# Design review: a minibinder against Bradyrhizobium RidA

The target is the enamine deaminase RidA from Bradyrhizobium.

Target sequence: MVKRILPYEGLLHEVVEHAGVLYIGGIVPEDTSQDMSGQANDVLGQLSRLLDTLGSDMANVLQVTIFMTDLSEKAAFNAAWKAHFAGAHLPARAAVGVADLGPDVKLEMTAIAARVGAA

Starting binder, 90 residues: SVRMRELGRREVLVVNVGGEVYLLVLERDSKGEPYLYAQIVREDVELLKRYFREKLGVEVVVEKVPDSDDYYLYIIGEQYKKLLEIVKRQ

Backbone model:
Amino acid sequence: MVKRILPYEGLLHEVVEHAGVLYIGGIVPEDTSQDMSGQANDVLGQLSRLLDTLGSDMANVLQVTIFMTDLSEKAAFNAAWKAHFAGAHLPARAAVGVADLGPDVKLEMTAIAARVGAA
Amino acid sequence: SVRMRELGRREVLVVNVGGEVYLLVLERDSKGEPYLYAQIVREDVELLKRYFREKLGVEVVVEKVPDSDDYYLYIIGEQYKKLLEIVKRQ
């Protein structure tokens, strides 16, 4: 059974669930006036709230892909990243440089997570 | 239970029925009138219709998704206003 959650503008669903796995669409910062540290905390916080609402948490994140317009800011991103994950629960990750994510957007993030207590 | 929550730039109604969570997203129609909707698997449609009607006194509108076994579930108009009053009292 495929569950499609949070339809968006007739273009996508923000979350698709199958077999206890949450496939999470791109998350961008709400406040793009912030630097990389601020925008990273913004997107990671959004992920945490979404997972909490859906009965999961950051410890159950399996994979994250991060798109950045400027990879030279990766160290700032990594500092924010480490604040949101316990070391034992670090997910699989890739950070990838891209040309553009729209006005003032420094990063976009996708994630895959397991649902907690799927019985 | 029902409650409103902000997720990113979206407002959603979080509906918990028997431990299952459903998220209805807040949107505005072409006239700016607010409504809530979600895409729901066929198997959950009657459960949710009964929950809203029997527990909250709210009538929902359902519409089959084209080329799918899923349904759209809407809370619109006076039913939306009624739902918001219920949420505010909690």

The site on RidA combines the strands and loops between Met1 and Glu14, a loop carrying Glu30, and a helix face bearing Arg49, Leu50, Asp52, Thr53 and Leu54. The binder meets it mainly with four strands and adjoining loops.

All structures and effects on binding here are computed, not measured. Each trial makes substitutions in the parent sequence, meaning the best design so far.

## Trial 1: R5F, E43I

When R5F and E43I are modeled, the complex is destabilized. Binder Arg5 forms a salt bridge with target Asp52 and a hydrogen bond to Thr53, and phenylalanine can supply neither. Binder position 43 touches target Met1 either way, so position 5 is the likelier cause.

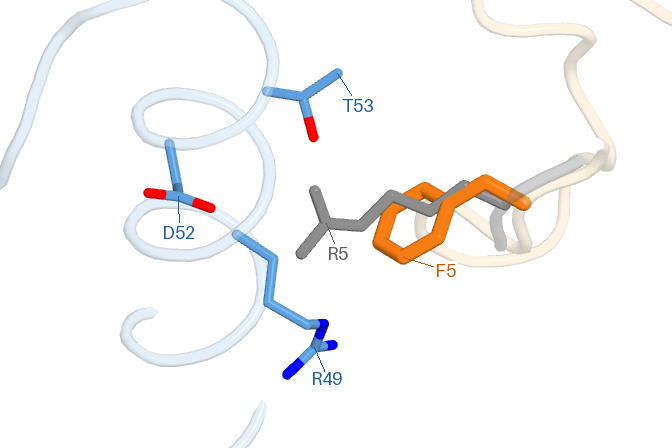
R5F near target Arg49, Asp52 and Thr53, with the old side chain gray, the new one orange and target residues blue. The close-ups each come from a single predicted structure, whose polar contacts are dashed; the description keeps to bonds found in a majority of the models.

## Trial 2: R10S, V41E

For the R10S, V41E variant, predicted binding is far worse. Serine gives up binder Arg10's salt bridge with target Glu14 and its hydrogen bond to the Pro7 backbone. Binder Glu41 still lies against target Met1 and Lys3, but brings charge to a previously nonpolar position. Either change could contribute.

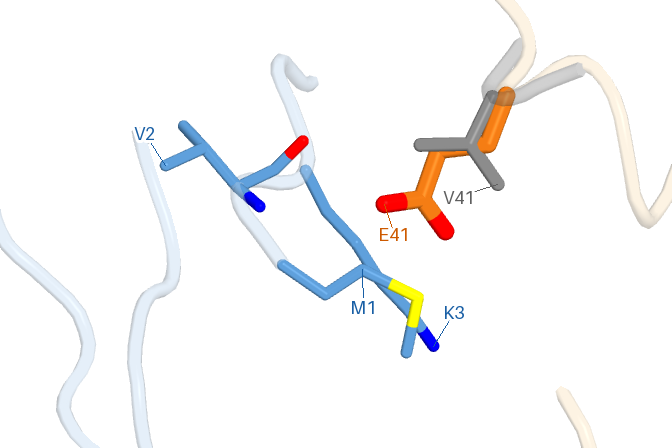
V41E beside target Met1, Val2 and Lys3.

## Trial 3: L7I, V12I

Modeling L7I with V12I gives approximate parity with the parent sequence, which is retained. Binder Ile7 keeps target Leu50 but loses Arg49 and Thr53, while binder Ile12 packs against target Leu6, which valine only grazes. The loss and gain may cancel.

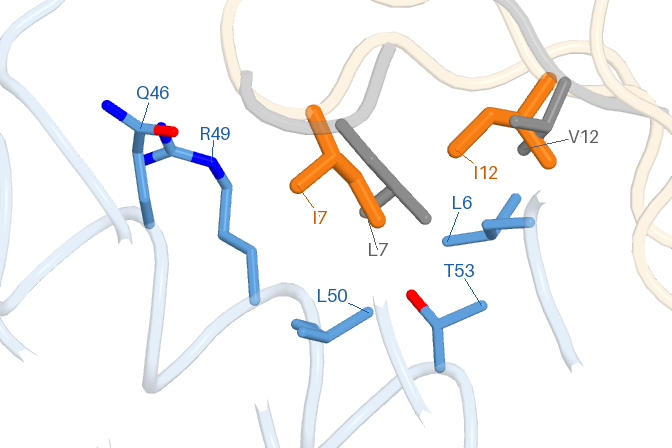
L7I and V12I with target Leu6, Arg49, Leu50 and Thr53.

## Trial 4: E20Y, E43N

With E20Y and E43N in place, predicted binding falls. Binder position 20 loses its salt bridge with target Lys3, and position 43 lets go of target Met1. Binder Asp44 pairs with that lysine instead, apparently without making up the difference.

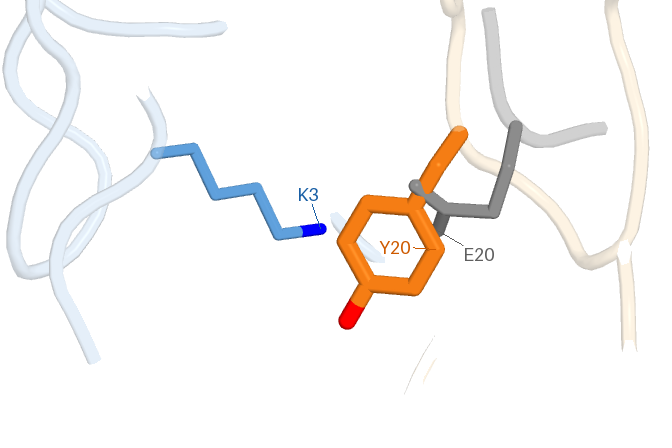
E20Y beside target Lys3.

## Trial 5: R5N, Y37V, A38L

With R5N, Y37V and A38L, the modeled binder greatly underperforms the parent sequence and cannot be placed reliably. The substitutions remove an arginine bonded to target Asp52 and Thr53 and a ring resting on target Pro7, but there are no trustworthy new contacts to interpret.

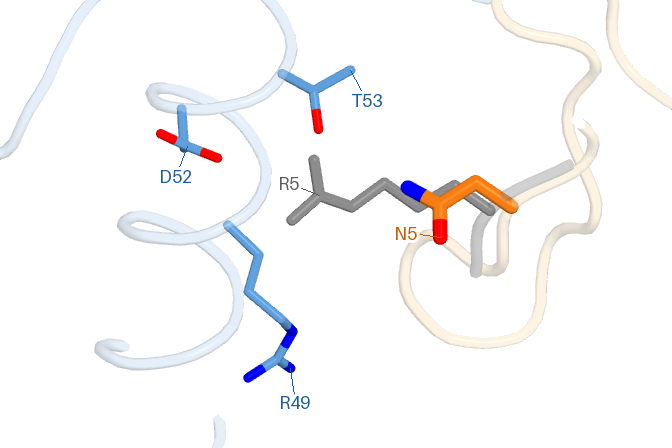
R5N with target Arg49, Asp52 and Thr53.

## Trial 6: G8M, R9K, A38Q

What G8M, R9K and A38Q do is leave predicted binding about level, so none is kept. Binder Met8 reaches target Glu14, Ile27 and Leu50, and binder Gln38 bonds to the target backbone at Arg4 and Leu6. Perhaps offsetting this, the binder loses its loop hydrogen bonds to target Glu30 and its salt bridge with target Lys3.

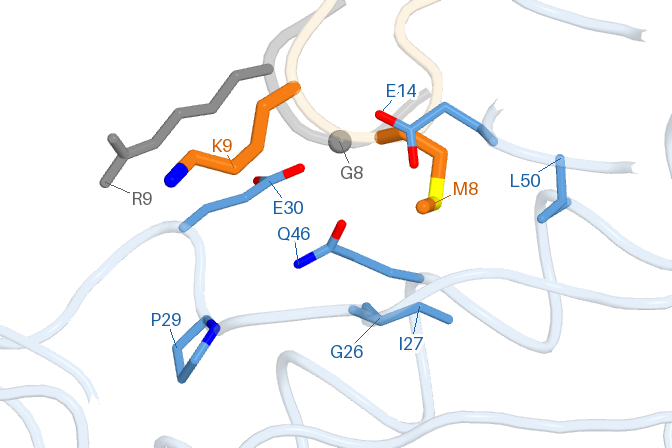
G8M and R9K with target Glu14, Ile27, Glu30 and Leu50.

## Trial 7: R10A, E20R, L23F

When R10A, E20R and L23F are modeled, the complex is severely destabilized, with no dependable arrangement. The binder's salt-bridge partners for target Glu14 and Lys3 are gone, and phenylalanine may crowd the patch that binder Leu23 fills among target Ile5, Leu6, Thr53 and Leu54. These effects cannot be separated.

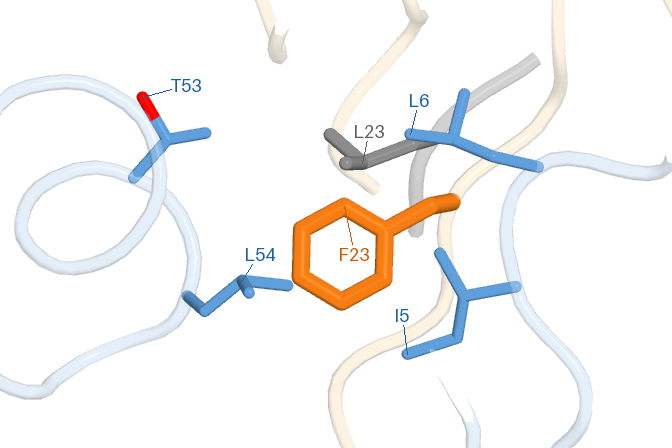
L23F with target Ile5, Leu6, Thr53 and Leu54.

## Trial 8: V14A, L23R, V25I

For the V14A, L23R, V25I variant, predicted binding is far worse, and the binder's placement is uncertain. Arginine at binder position 23 would put charge into a largely hydrophobic patch, a plausible penalty. Alanine at 14 also shortens a side chain that rests on target Thr53.

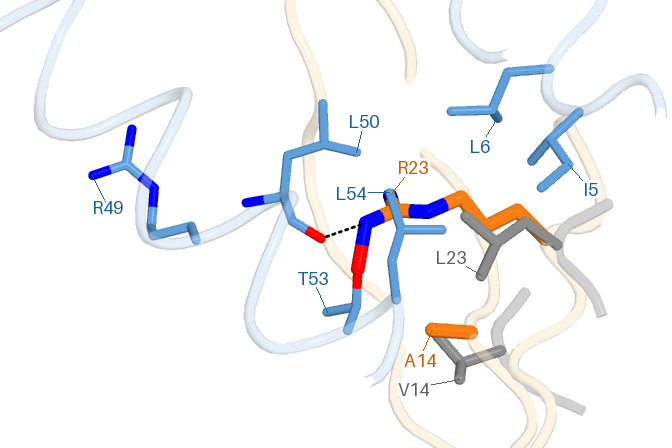
L23R and V14A with target Ile5, Leu6, Thr53 and Leu54.

## Trial 9: R10Q, L56H, L84M

For R10Q, L56H and L84M, the computed result is near parity, and the parent sequence stays. Binder Gln10 loses the salt bridge with target Glu14, but keeps the bond to the Pro7 backbone and packs against Tyr8. Positive charge therefore seems dispensable here. Binder positions 56 and 84 make no lasting target contact.

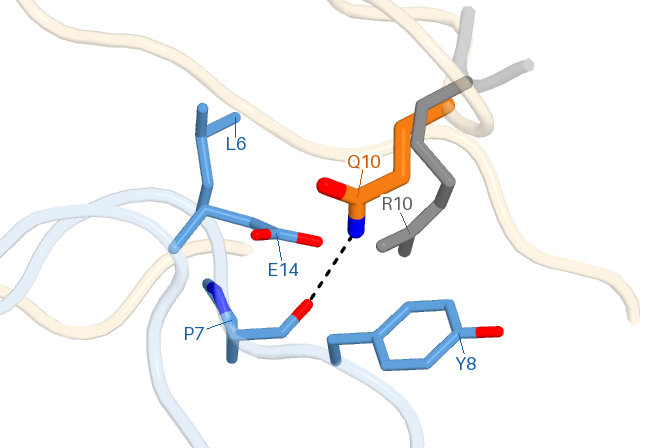
R10Q with target Pro7, Tyr8 and Glu14.

## Trial 10: R9E, V12I, E43F

With R9E, V12I and E43F in place, predicted binding falls. Binder Glu9 keeps a main-chain bond to target Glu30, but loses arginine's bond to that residue's backbone and sets acid near acid, which may be unfavorable. Binder Ile12 only brushes target Leu6 this time, and binder Phe43 maintains the contact with target Met1.

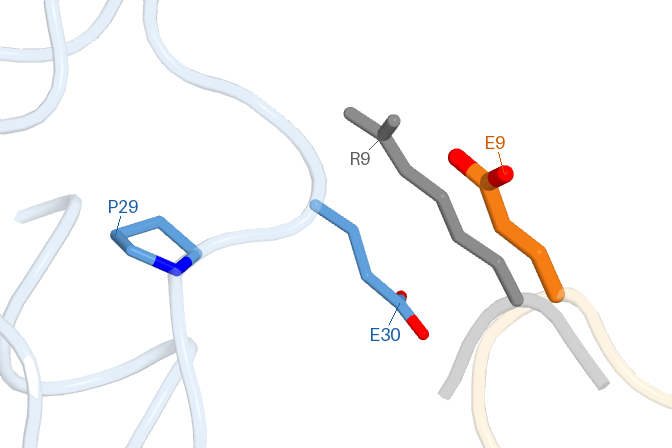
R9E beside target Pro29 and Glu30.

## Trial 11: R5N, V14I, Y37Q

With R5N, V14I and Y37Q, the modeled binder falls far short of the parent sequence. Binder Asn5 no longer engages the target helix, probably for lack of reach. Binder Ile14 and Gln37 still meet target Thr53 and Pro7 respectively, although glutamine lacks the aromatic face that suits proline.

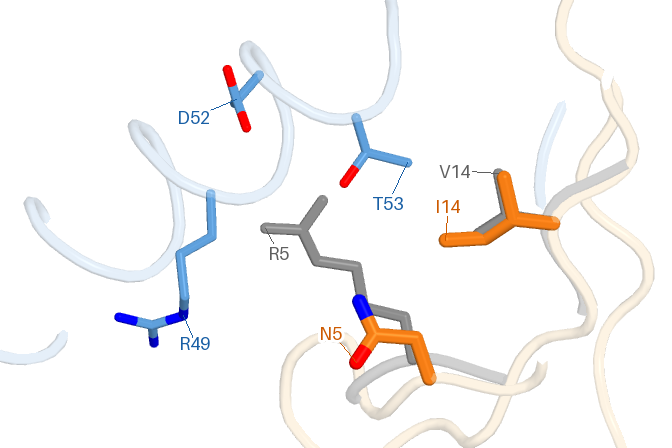
R5N and V14I with target Arg49, Asp52 and Thr53.

## Trial 12: R9Q, V25E

What R9Q and V25E do is reduce predicted binding. Binder Gln9 holds target Glu30 through its main chain alone, and binder Glu25 brings charge near the nonpolar target Leu6 and Pro7. New packing elsewhere, including binder Val21 on target Leu54, does not appear to compensate.

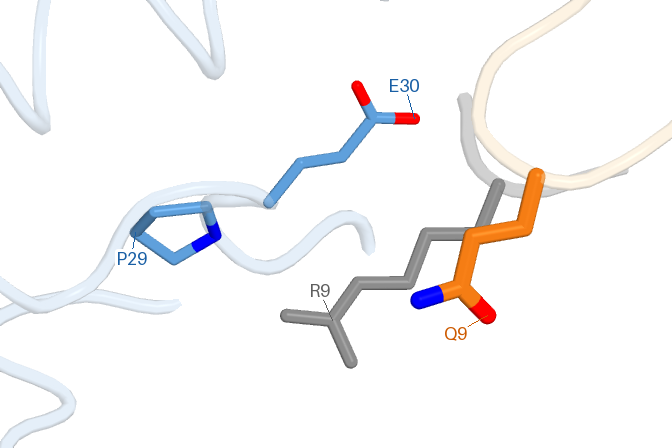
R9Q beside target Pro29 and Glu30.

## Trial 13: N16R, Y72W

When N16R and Y72W are modeled, the complex is stabilized, and this variant becomes the parent sequence. Neither original residue consistently touches the target. Binder Arg16 now hydrogen-bonds to the backbone of target Thr53, and the larger ring of binder Trp72 reaches target Pro7. Binder Val25 also settles against target Leu6. The gain plausibly comes from extending the interface while preserving existing contacts.

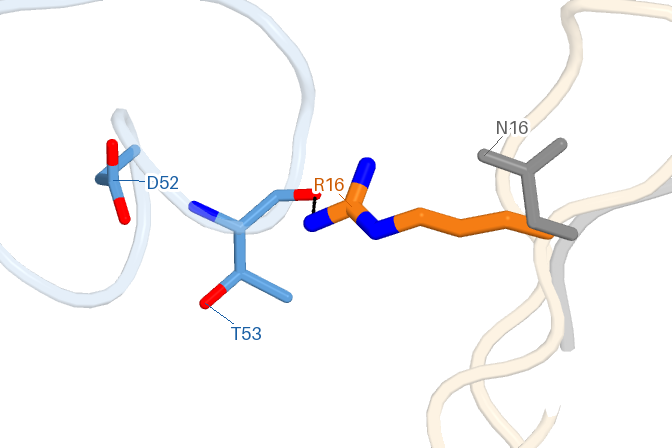
N16R near target Asp52 and Thr53.

## Trial 14: E6K, R10H, V25A

For the E6K, R10H, V25A variant, predicted binding is better, and all three substitutions are carried forward. Binder position 6 trades a backbone bond to target Arg49 for a salt bridge with the acidic Glu30. Binder His10 packs among target Leu6, Tyr8 and Glu14, hydrogen-bonding to the last in place of arginine's salt bridge.

The smaller binder Ala25 keeps target Pro7 but loses Leu6, and binder Glu27 newly engages target Glu9. Together the gains seem to outweigh losing the salt bridge with target Asp52 and the binder loop's backbone bonds to target Glu30.

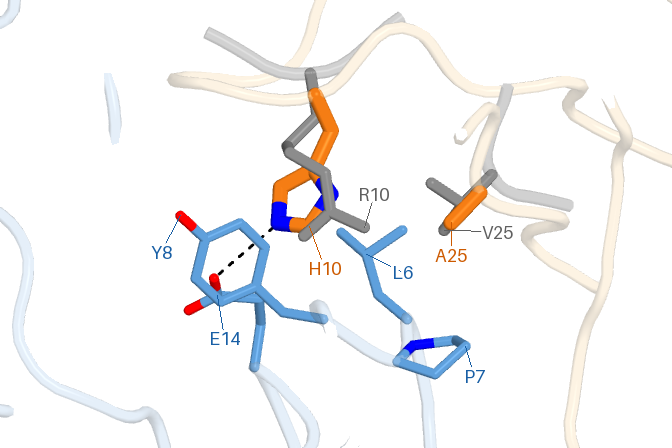
R10H and V25A with target Leu6, Pro7, Tyr8 and Glu14.

## Trial 15: V21Y, L23T

Modeling V21Y with L23T gives a large loss relative to the parent sequence. Binder Thr23 only skims target Ile5, Leu6 and Leu54, where leucine packs. Binder Tyr21 adds contact with target Leu54 and Gly55, so the underfilled hydrophobic patch is the likelier explanation.

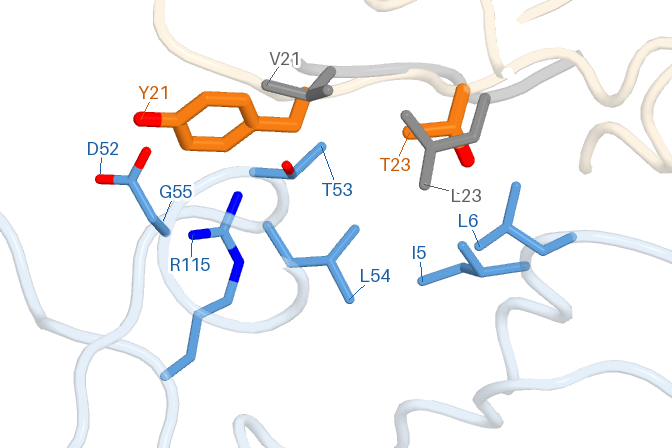
L23T and V21Y with target Ile5, Leu6, Leu54 and Gly55.

## Trial 16: E54D, L73V

With E54D and L73V in place, predicted binding stays about level, and the parent sequence is unchanged. Neither binder position engages the target before or after, consistent with the neutral result.

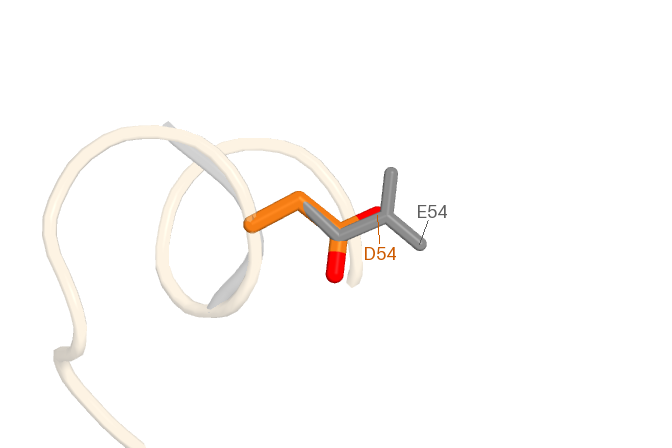
E54D, with no target residue close enough to draw.

## Trial 17: R9K, E27D, Y37E

With R9K, E27D and Y37E, the modeled binder underperforms the parent sequence. Binder Lys9 preserves the contacts that arginine now makes with target Tyr8 and Glu14. The shorter binder Asp27 loses target Glu9, while binder Glu37 meets target Pro7 with an acid instead of a ring. Either could account for the decline.

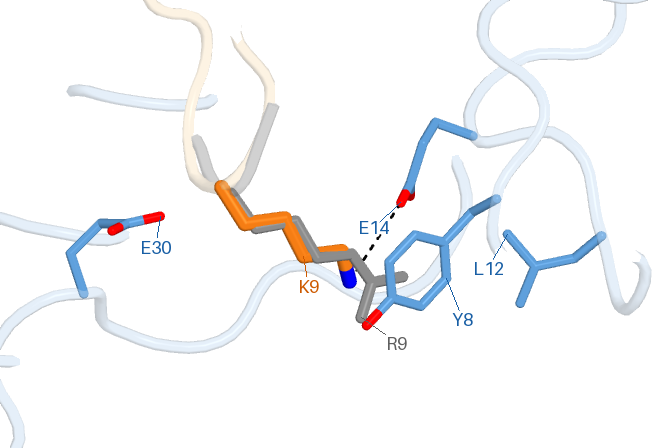
R9K with target Tyr8, Leu12, Glu14 and Glu30.

## Trial 18: L7K, R16I

What L7K and R16I do is sharply reduce predicted binding. Binder Lys7 leaves target Arg49 and Thr53 and pairs with Glu14. Meanwhile, binder Lys6 loses its salt bridge, and binder His10 and Val14 lose packing. Binder Arg16 only grazes target Thr53 in this parent sequence, so the rearrangement around position 7 probably matters more than isoleucine's lack of contact.

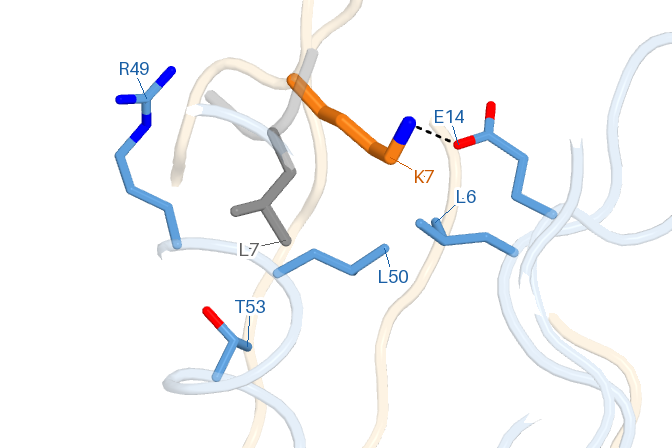
L7K with target Leu6, Glu14, Arg49, Leu50 and Thr53.

## Trial 19: K55E, I76V, K88A

When K55E, I76V and K88A are modeled, the complex is essentially unaffected, and they are not kept. None of these binder positions has a persistent target contact with either side chain.

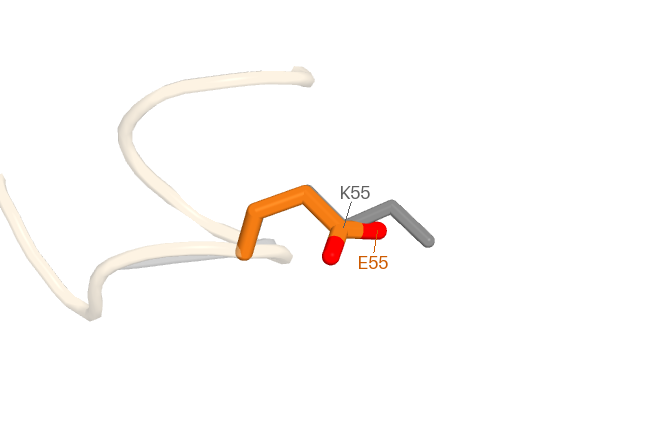
K55E, with no target residue close enough to draw.

## The best design and what the target favors

The best design comes from trial 14 and carries E6K, R10H, N16R, V25A and Y72W. It is predicted to bind far better than the start, with a confidently modeled interface.

Final sequence: SVRMRKLGRHEVLVVRVGGEVYLLALERDSKGEPYLYAQIVREDVELLKRYFREKLGVEVVVEKVPDSDDYWLYIIGEQYKKLLEIVKRQ

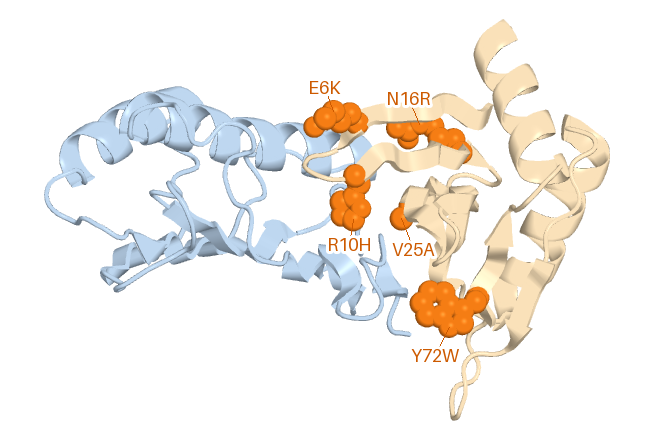
The final complex, with the target pale blue, the binder pale orange and side chains that differ from the start as orange spheres.

The predictions favor a nonpolar center: binder Leu23 against target Ile5, Leu6 and Leu54, binder Leu7 and Val14 on the target helix, and binder Tyr37, Trp72 and the small Ala25 around target Pro7.

Around that center, they favor polar side chains with suitable charge and reach. Binder Lys6, Arg9 and Glu20 pair with target Glu30, Glu14 and Lys3 respectively. Binder Arg5 bonds to target Thr53, and binder Glu27 to the backbone of target Glu9. Binder position 10 appears to need a residue that both packs and hydrogen-bonds, as histidine does.

Because substitutions come in groups, preferences at single positions remain inferences. With that caution, the predictions disfavor charged, polar or bulkier replacements for binder Leu23, lysine at 7, very small residues at 10, acids at 9 or 25, and giving up binder Arg5, Glu20 or the ring of Tyr37.